# A two-helix minibinder on a bacterial response regulator

## The target and its site

The target is a response regulator from Bacteria, a class of signaling protein typically switched by phosphorylation of an aspartate. The sequence used here may be one domain of a longer protein.

Target sequence: MKKILVVEDDPVNQMILMDFLAANGYQTIAAASGPEGIEQFDKTGPDLCLVDVQLPRKNGFELVREIKSRGTSTPVLLMSAVYTDQDQSTRTVQLGTLADGYLTKPFDLVYLLAQVRQLLGEASG

The binder is a minibinder of 85 residues that meets the target with two helices.

Starting binder sequence: SELERLEEELKEAKFNHSKYQFKLDQMLLLLKQLKEWKKESPERAERIQKIIDMLKVSIEIVKEIIKDYEEEIEDLEERVEEERR

Backbone model:
Amino acid sequence: MKKILVVEDDPVNQMILMDFLAANGYQTIAAASGPEGIEQFDKTGPDLCLVDVQLPRKNGFELVREIKSRGTSTPVLLMSAVYTDQDQSTRTVQLGTLADGYLTKPFDLVYLLAQVRQLLGEASG
Amino acid sequence: SELERLEEELKEAKFNHSKYQFKLDQMLLLLKQLKEWKKESPERAERIQKIIDMLKVSIEIVKEIIKDYEEEIEDLEERVEEERR
């Protein structure tokens, strides 16, 4: 059973993501902040990280950088409302290229599941 | 200057307003999908309904935040116009 780390600070959104992924055959691990996300990543060694860009104290782009600095091949799927912004677009694009996939909000859960399956090598081709 | 300060506050308020609008759009889409998922999963329906109820409360809170930013933007736009005169 593949493990998915869900880093999301909104407790209702987190519950939705956790419950949906669990119903589709994944073990889910929760983190509500960037620091907790790193702690859980190191502790549990997940097979995929699902990361919201909008996190308290540390944005999700910087969390991706920190996860990847561990020399891991673990795929990271970012959830973002705005991928490119005129004032932050260069830094955002550079940090975003570290992620393995992107979900532009608003997205539906079936599309999320398809992206997760693809990154885990489970997509039917 | 006061004008520069007001314009920066206006830019930030507009950014935050847009951020919460995208959040609301996602929440409304999730609500629709949870209702569909509930129909497809009778064994989980009670649990999904609890999540739906919590999401509805969160949606109302976000709507209030958006309304607050809309009022702030309107006020700042008036103050910027006054300062430019």

All structures here are computed models, and the effects on binding are estimates drawn from them that no experiment has tested.

The site on the target mixes three kinds of surface. Helix residues V12, M15, I16, L17, F20, A23 and L109 offer mostly greasy contacts. D10, N13, D19 and D108 add charge or polarity. The loop residues A81, Y83, K105, P106 and F107 form a further stretch of the surface.

In the starting model, binder helix 1 does much of the work. F22 packs against the target's A81 and V82, L29 against P106 and F107, L30 against I16 and L109, and W37 against D19, F20 and A23. K23 forms a salt bridge with D10, while the side chain of Q26 hydrogen-bonds to the backbone of F107. Binder helix 2 adds I51, M54 and L55 over V12, M15 and I16, and R47 pairs with D19. Each step below changes one or two binder residues and is compared with the baseline, meaning the best design so far.

## Beside L109

The first step is Q33Y, on binder helix 1. Once Q33Y is made, the interaction with the target is predicted to be undermined, so the starting design remains the baseline. Q33 lies against the target's D108 and L109, and its side chain hydrogen-bonds to the backbone of L109. Y33 keeps contact with L109 and gains F20, but loses both D108 and the hydrogen bond. One plausible reading is that the tyrosine ring is simply too large to be well accommodated here.

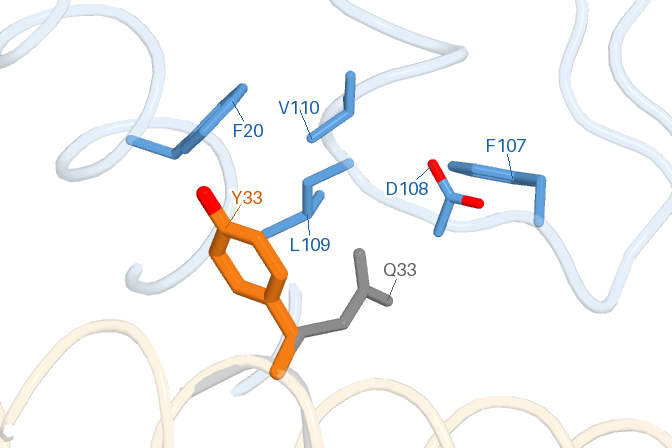
Close-up of Q33Y near target residues F20, D108 and L109, with the old side chain in gray, the new one in orange and the target's residues in blue. The close-ups each come from a single predicted structure, whose polar contacts are dashed; the text follows the consensus of the predictions, so the two can differ.

## Around D10, N13 and Y83

The next step is M27K, also on helix 1. According to the prediction, the M27K variant binds the target far better than the baseline, and it becomes the new baseline. M27 has no lasting contact with the target in the model. K27 forms a salt bridge with D10 and a hydrogen bond to N13. The likely reason is charge: a lysine can pair with the acidic D10, whereas methionine, of roughly similar length, has no charge to offer. K23 already pairs with D10, so the aspartate now has two basic partners.

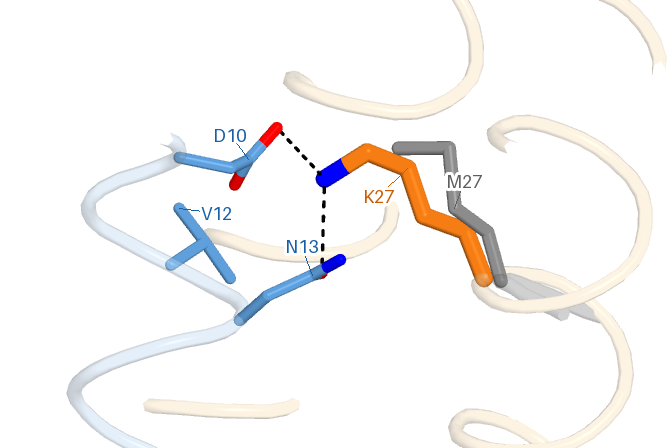
Close-up of M27K near target residues D10, V12 and N13.

F15Y follows, at a helix 1 position near the target's Y83. Due to F15Y, the interaction is expected to be undisturbed, and the baseline stays as it was. F15 makes only slight contact with Y83, while Y15 packs against it more fully. Both side chains are aromatic, which may be why the exchange matters so little; the added contact brings no predicted gain.

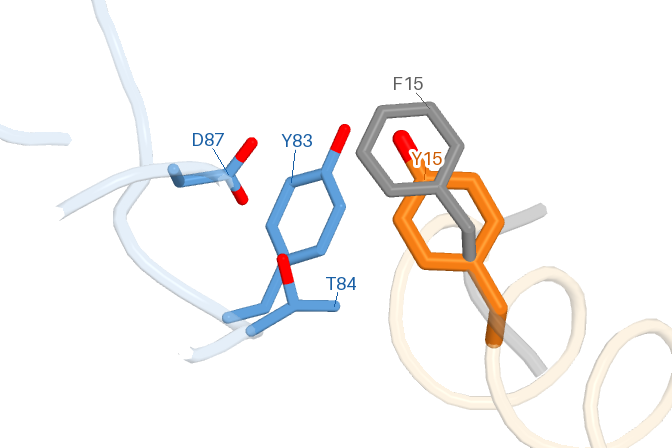
Close-up of F15Y near target residues Y83, T84 and D87.

The following step is K23R, which changes the other basic residue facing D10. Engineered into the baseline, the K23R mutation is predicted to preserve binding to the target, and it is not carried forward. K23 forms a salt bridge with D10; R23 keeps that bridge and adds one with the neighboring D9. Since lysine and arginine are both positively charged, the central pairing survives, and the extra partner appears to add little.

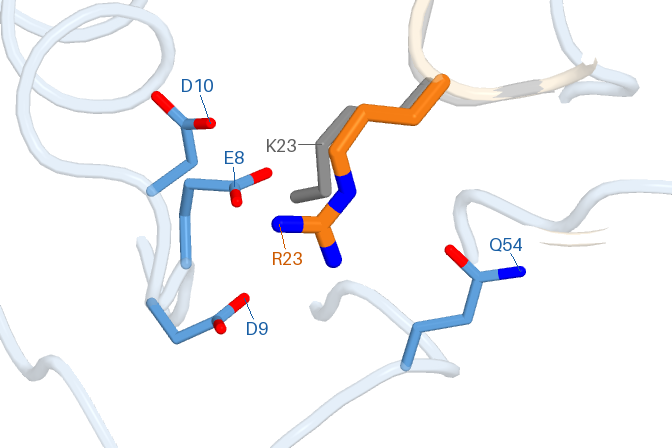
Close-up of K23R near target residues D9, D10 and Q54.

## L109 again, and the far part of helix 2

Position 33 returns with Q33G, made on the baseline that carries K27. Following Q33G, this binder is predicted to bind the target more strongly, and the change is kept. The contacts alone would not suggest this. Q33 packs on D108 and L109 and hydrogen-bonds to the backbone of L109, whereas G33 only grazes L109. Glycine also tends to make a helix more flexible, usually a cost. A cautious inference is that this spot favors small size over the contacts a longer side chain can make, which would also fit the poor showing of tyrosine.

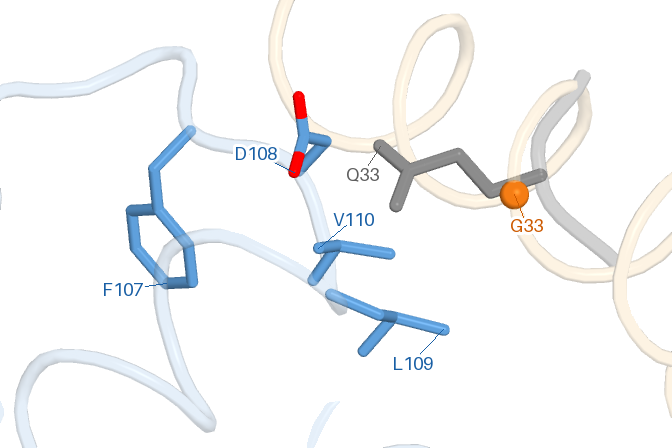
Close-up of Q33G near target residues F107, D108 and L109.

E70K moves to helix 2, well away from the contact surface. Once E70K is made, the interaction with the target is modeled as preserved, no better and no worse than in the baseline, which is left unchanged. Neither E70 nor K70 has a steady contact with the target. Reversing the charge where nothing on the target is in reach would be expected to have little direct effect.

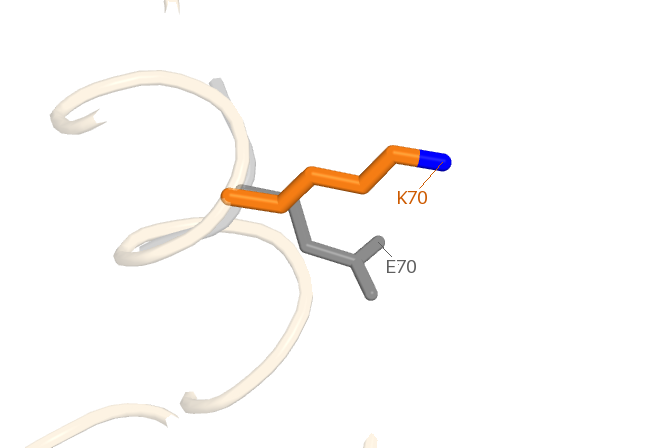
Close-up of E70K, with no target residue close enough to be drawn.

## Returning to Y83 and D10

F15Y is now tried again, this time on the baseline with K27 and G33. According to the prediction, the F15Y variant binds the target no differently from the baseline, so F15 stays. In this model F15 has no steady contact with the target, and Y15 gains only a light touch on Y83 and T84. As before, one aromatic residue replaces another, and so weak a contact gives little reason to expect a shift.

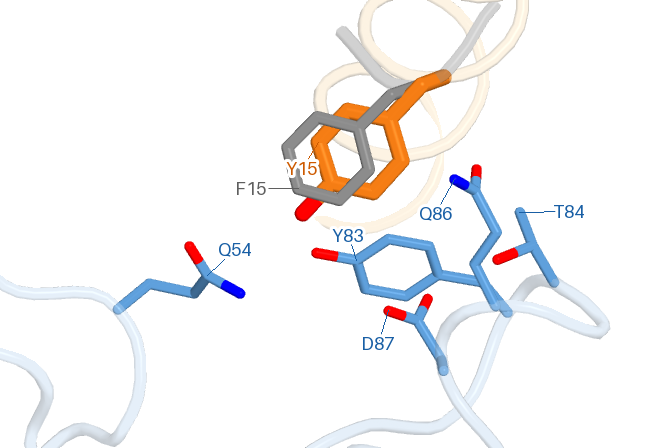
Close-up of F15Y on the later baseline, near target residues Y83, T84 and D87.

K27G then removes the lysine side chain at position 27. Due to K27G, the interaction is predicted to be undermined, and K27 is retained. K27 holds a salt bridge with D10 and a hydrogen bond to N13; G27 has no lasting target contact. The loss of a charged partner for D10 is the likely cause, even though K23 is still present. Together with M27K, this step tests position 27 in both directions, and both results point to the lysine.

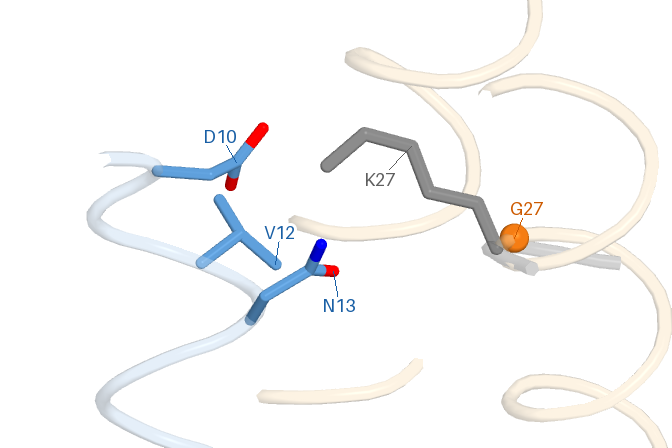
Close-up of K27G near target residues D10, V12 and N13.

## The P106 loop and the I16 surface

L29M changes a helix 1 residue that lies against the target's P106 loop. Engineered into the baseline, the L29M mutation is predicted to preserve binding to the target, and L29 is kept. Leucine and methionine both pack on P106, F107 and D108, and the neighboring L30 gains a contact with N13. The two side chains are similarly greasy and similar in size, so an even result is unsurprising.

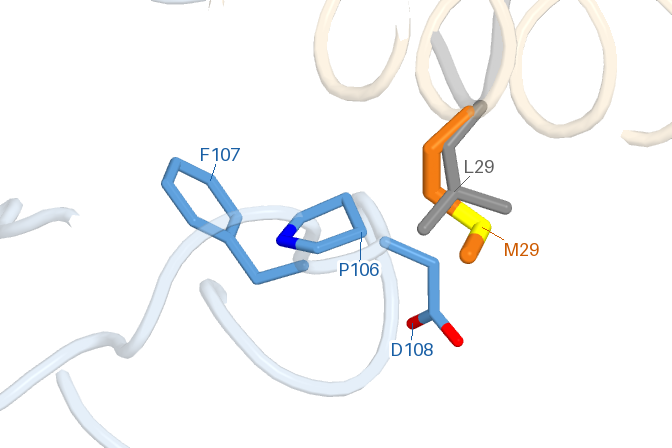
Close-up of L29M near target residues P106, F107 and D108.

The next step joins two helix 1 changes, F22V + L30F. Following F22V + L30F, this binder is expected to bind the target more strongly, and both changes enter the baseline. F22 packs on A81 and Y83; the smaller V22 keeps both and adds K105. L30 packs on I16 and L109, while F30 reaches N13, I16, L17, F107 and L109. The larger aromatic side chain at position 30 may help by covering more of this mainly greasy surface. Because the changes were made together, however, the predicted gain belongs to the pair, and neither can be credited alone.

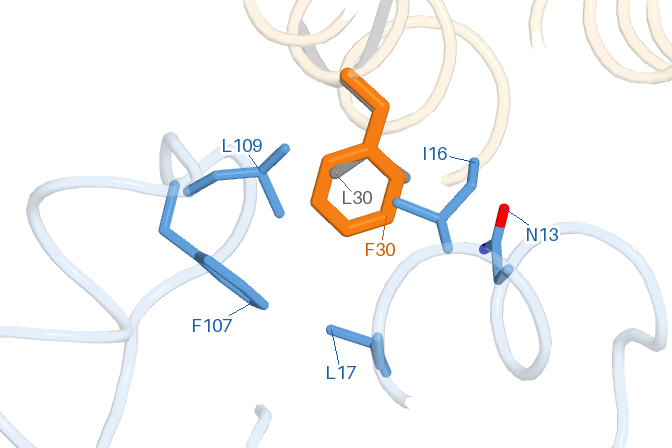
Close-up of L30F, from the step F22V + L30F, near target residues N13, I16, L17, F107 and L109.

## Y83, D10 and D19

F15I + K19L changes two helix 1 residues that both pack on Y83 in the current baseline. Once F15I + K19L is made, the interaction with the target is predicted to be preserved, and neither change is adopted. I15 has no steady contact, L19 only brushes Q54, and V22 loses its own contact with Y83. Why losing so much contact with Y83 costs nothing is not clear from the model. One inference is that packing on this tyrosine contributes little to the predicted binding.

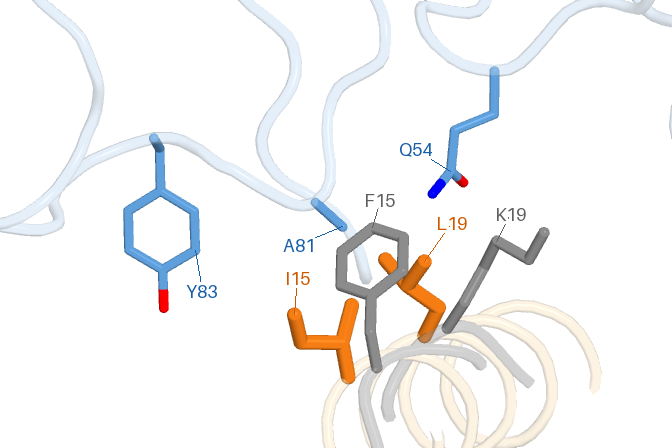
Close-up of F15I + K19L near target residues Q54, A81 and Y83.

K23I replaces a charged residue with a greasy one. According to the prediction, the K23I variant binds the target no differently from the baseline, which keeps K23. The salt bridge between K23 and D10 disappears, and I23 makes no steady contact in its place. A possible reason is that K27 also pairs with D10, leaving the aspartate with a positive partner after K23 is gone.

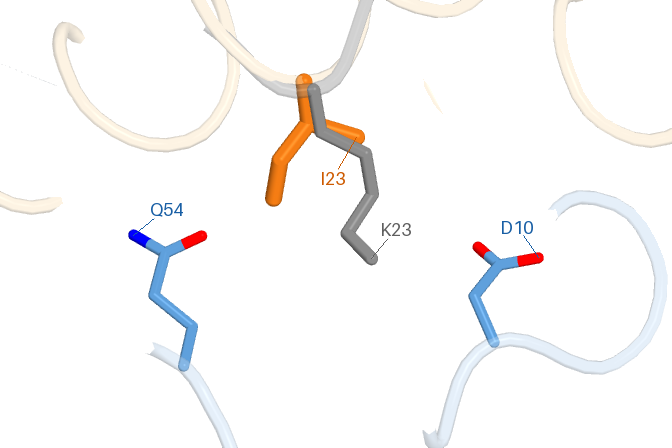
Close-up of K23I near target residues D10 and Q54.

R47Q is on helix 2, facing the target's D19. Due to R47Q, the interaction is modeled as undisturbed, and R47 remains in the baseline. R47 forms a salt bridge with D19, and Q47 replaces it with a hydrogen bond to the same residue. Glutamine is neutral but still polar, so it can satisfy D19 in another way; that may be enough here.

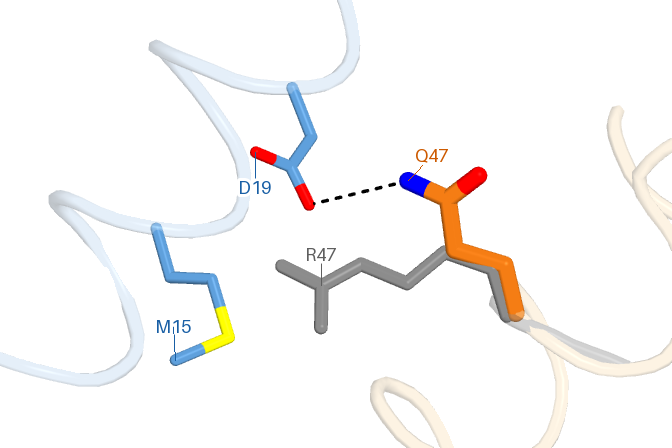
Close-up of R47Q near target residues M15 and D19.

## D10 and the edge of P106

K23N + L29I changes one residue facing D10 and one facing the P106 loop. Engineered into the baseline, the K23N + L29I pair is predicted to preserve binding to the target, and neither change is carried forward. N23 trades the salt bridge with D10 for a hydrogen bond. I29 still packs on P106 and D108 but loses F107. Both positions keep part of their original chemistry, polar at 23 and greasy at 29, which is consistent with the even result. Since they changed together, a small gain at one could hide a small loss at the other.

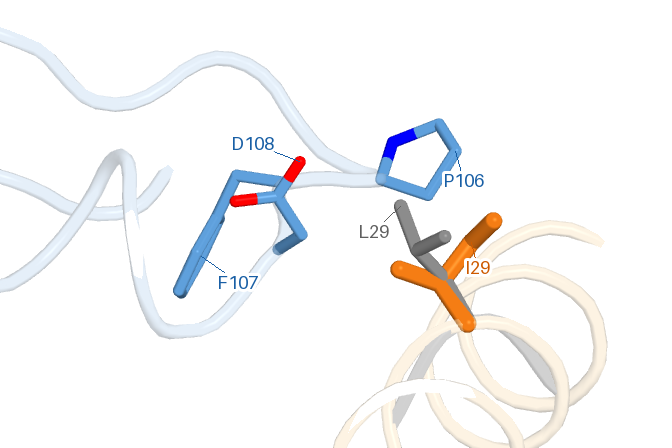
Close-up of L29I, from the step K23N + L29I, near target residues P106, F107 and D108.

D25W puts a large aromatic residue in place of a small acidic one on helix 1. Following D25W, this binder is predicted to bind the target as strongly as before, and D25 is kept. Both D25 and W25 pack on P106 and on no other target residue. Tryptophan's greater size therefore reaches no new partner, which may be why it brings no expected benefit.

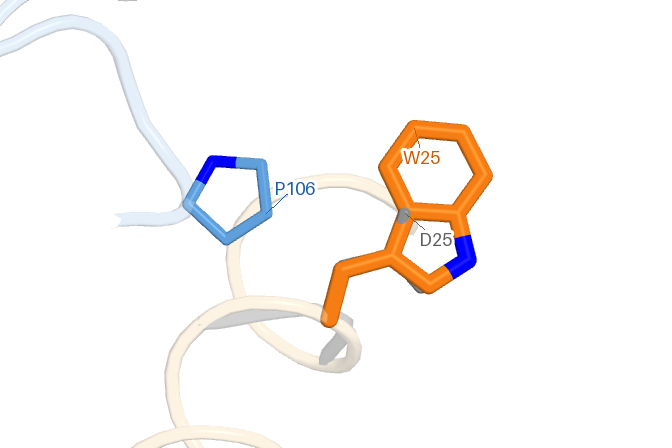
Close-up of D25W near target residue P106.

V22Q + L29I pairs a polar replacement at position 22 with the isoleucine already seen at position 29. Once V22Q + L29I is made, the interaction with the target is predicted to hold at the baseline's level, and the baseline stands. V22 packs on A81, Y83 and K105; Q22 gives these up, and its side chain hydrogen-bonds to the backbone of V82. I29 again keeps P106 and D108 and loses F107. The new polar contact may offset the lost packing, but the paired changes cannot show this separately.

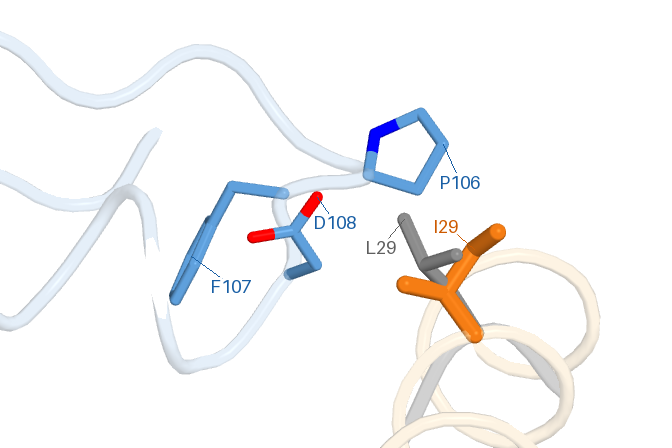
Close-up of L29I, from the step V22Q + L29I, near target residues P106, F107 and D108.

L29A trims position 29 to a much smaller side chain. According to the prediction, the L29A variant binds the target no differently from the baseline, and L29 is retained. L29 packs on P106, F107 and D108, whereas A29 touches only P106 and F107, and lightly. The contacts alone would suggest a loss. That none is predicted implies that the packing of this leucine adds little to the estimate.

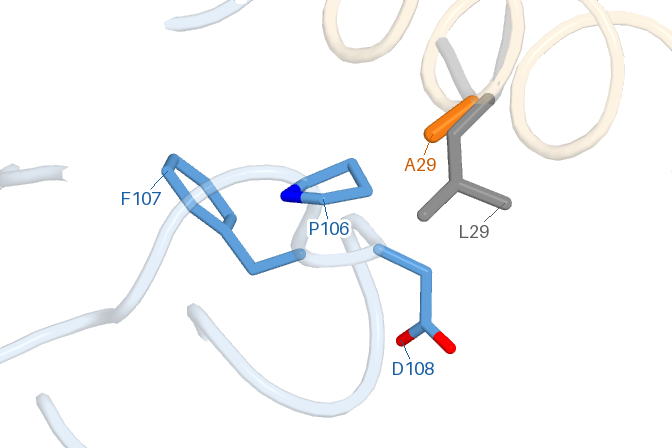
Close-up of L29A near target residues P106, F107 and D108.

## The resulting design

The best design carries four changes from the start: F22V, M27K, L30F and Q33G. It is predicted to bind the target far better than the starting design, and its modeled interface is a confident one. K23 and K27 both pair with D10, F30 spreads over N13, I16, L17, F107 and L109, and W37 covers D19, F20 and A23. On helix 2, R47 pairs with D19, while I51, M54, L55 and S58 line the surface formed by V12, M15, I16 and D19.

Final binder sequence: SELERLEEELKEAKFNHSKYQVKLDQKLLFLKGLKEWKKESPERAERIQKIIDMLKVSIEIVKEIIKDYEEEIEDLEERVEEERR

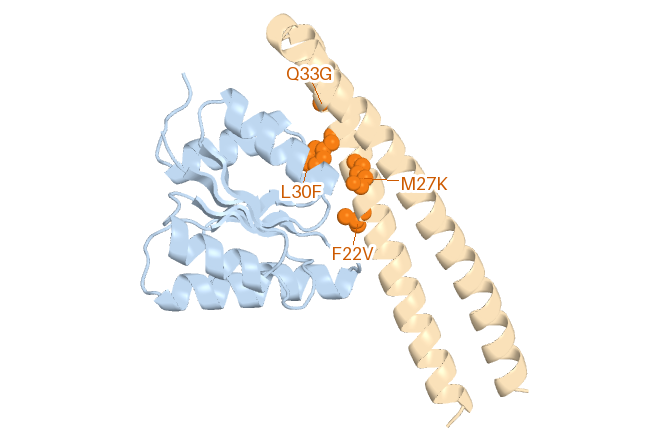
The whole final complex, with the target in pale blue, the binder in pale orange and the side chains that differ from the start as orange spheres.

## What this target wants from a binder

The clearest preference is for a positive charge at binder position 27, within reach of the target's D10 and N13. Gaining lysine there brings a large predicted improvement, and removing it brings a predicted loss. Position 23 also faces D10 but is far more tolerant: with K27 present, arginine and isoleucine perform like lysine, as does asparagine when tested alongside a change at position 29.

Position 33, beside L109, favors a small residue. Glycine is predicted to be better than glutamine, and tyrosine worse, so a bulky ring is the thing to avoid there. Contact count is a poor guide at this position, since glycine does better while touching less.

Over I16, L17, F107 and L109, the predictions favor a large aromatic side chain at position 30 combined with a smaller greasy one at position 22. That advice applies to the pair, because the two were never separated.

Other contacts look more replaceable. Position 29 tolerates methionine and alanine, position 15 tolerates tyrosine, and position 47 accepts glutamine in place of arginine opposite D19. Tryptophan at position 25 gains nothing over aspartate, and a charge reversal at position 70, out of the target's reach, has no predicted effect. W37, L34, I51, M54 and L55 form much of the remaining greasy interface, but none was changed, so their importance is an expectation from their contacts alone.

Overall, the predictions favor matching the acidic D10 with a well-placed lysine, covering the greasy surface around I16 and L109, and leaving room beside L109, rather than adding contacts wherever they will fit.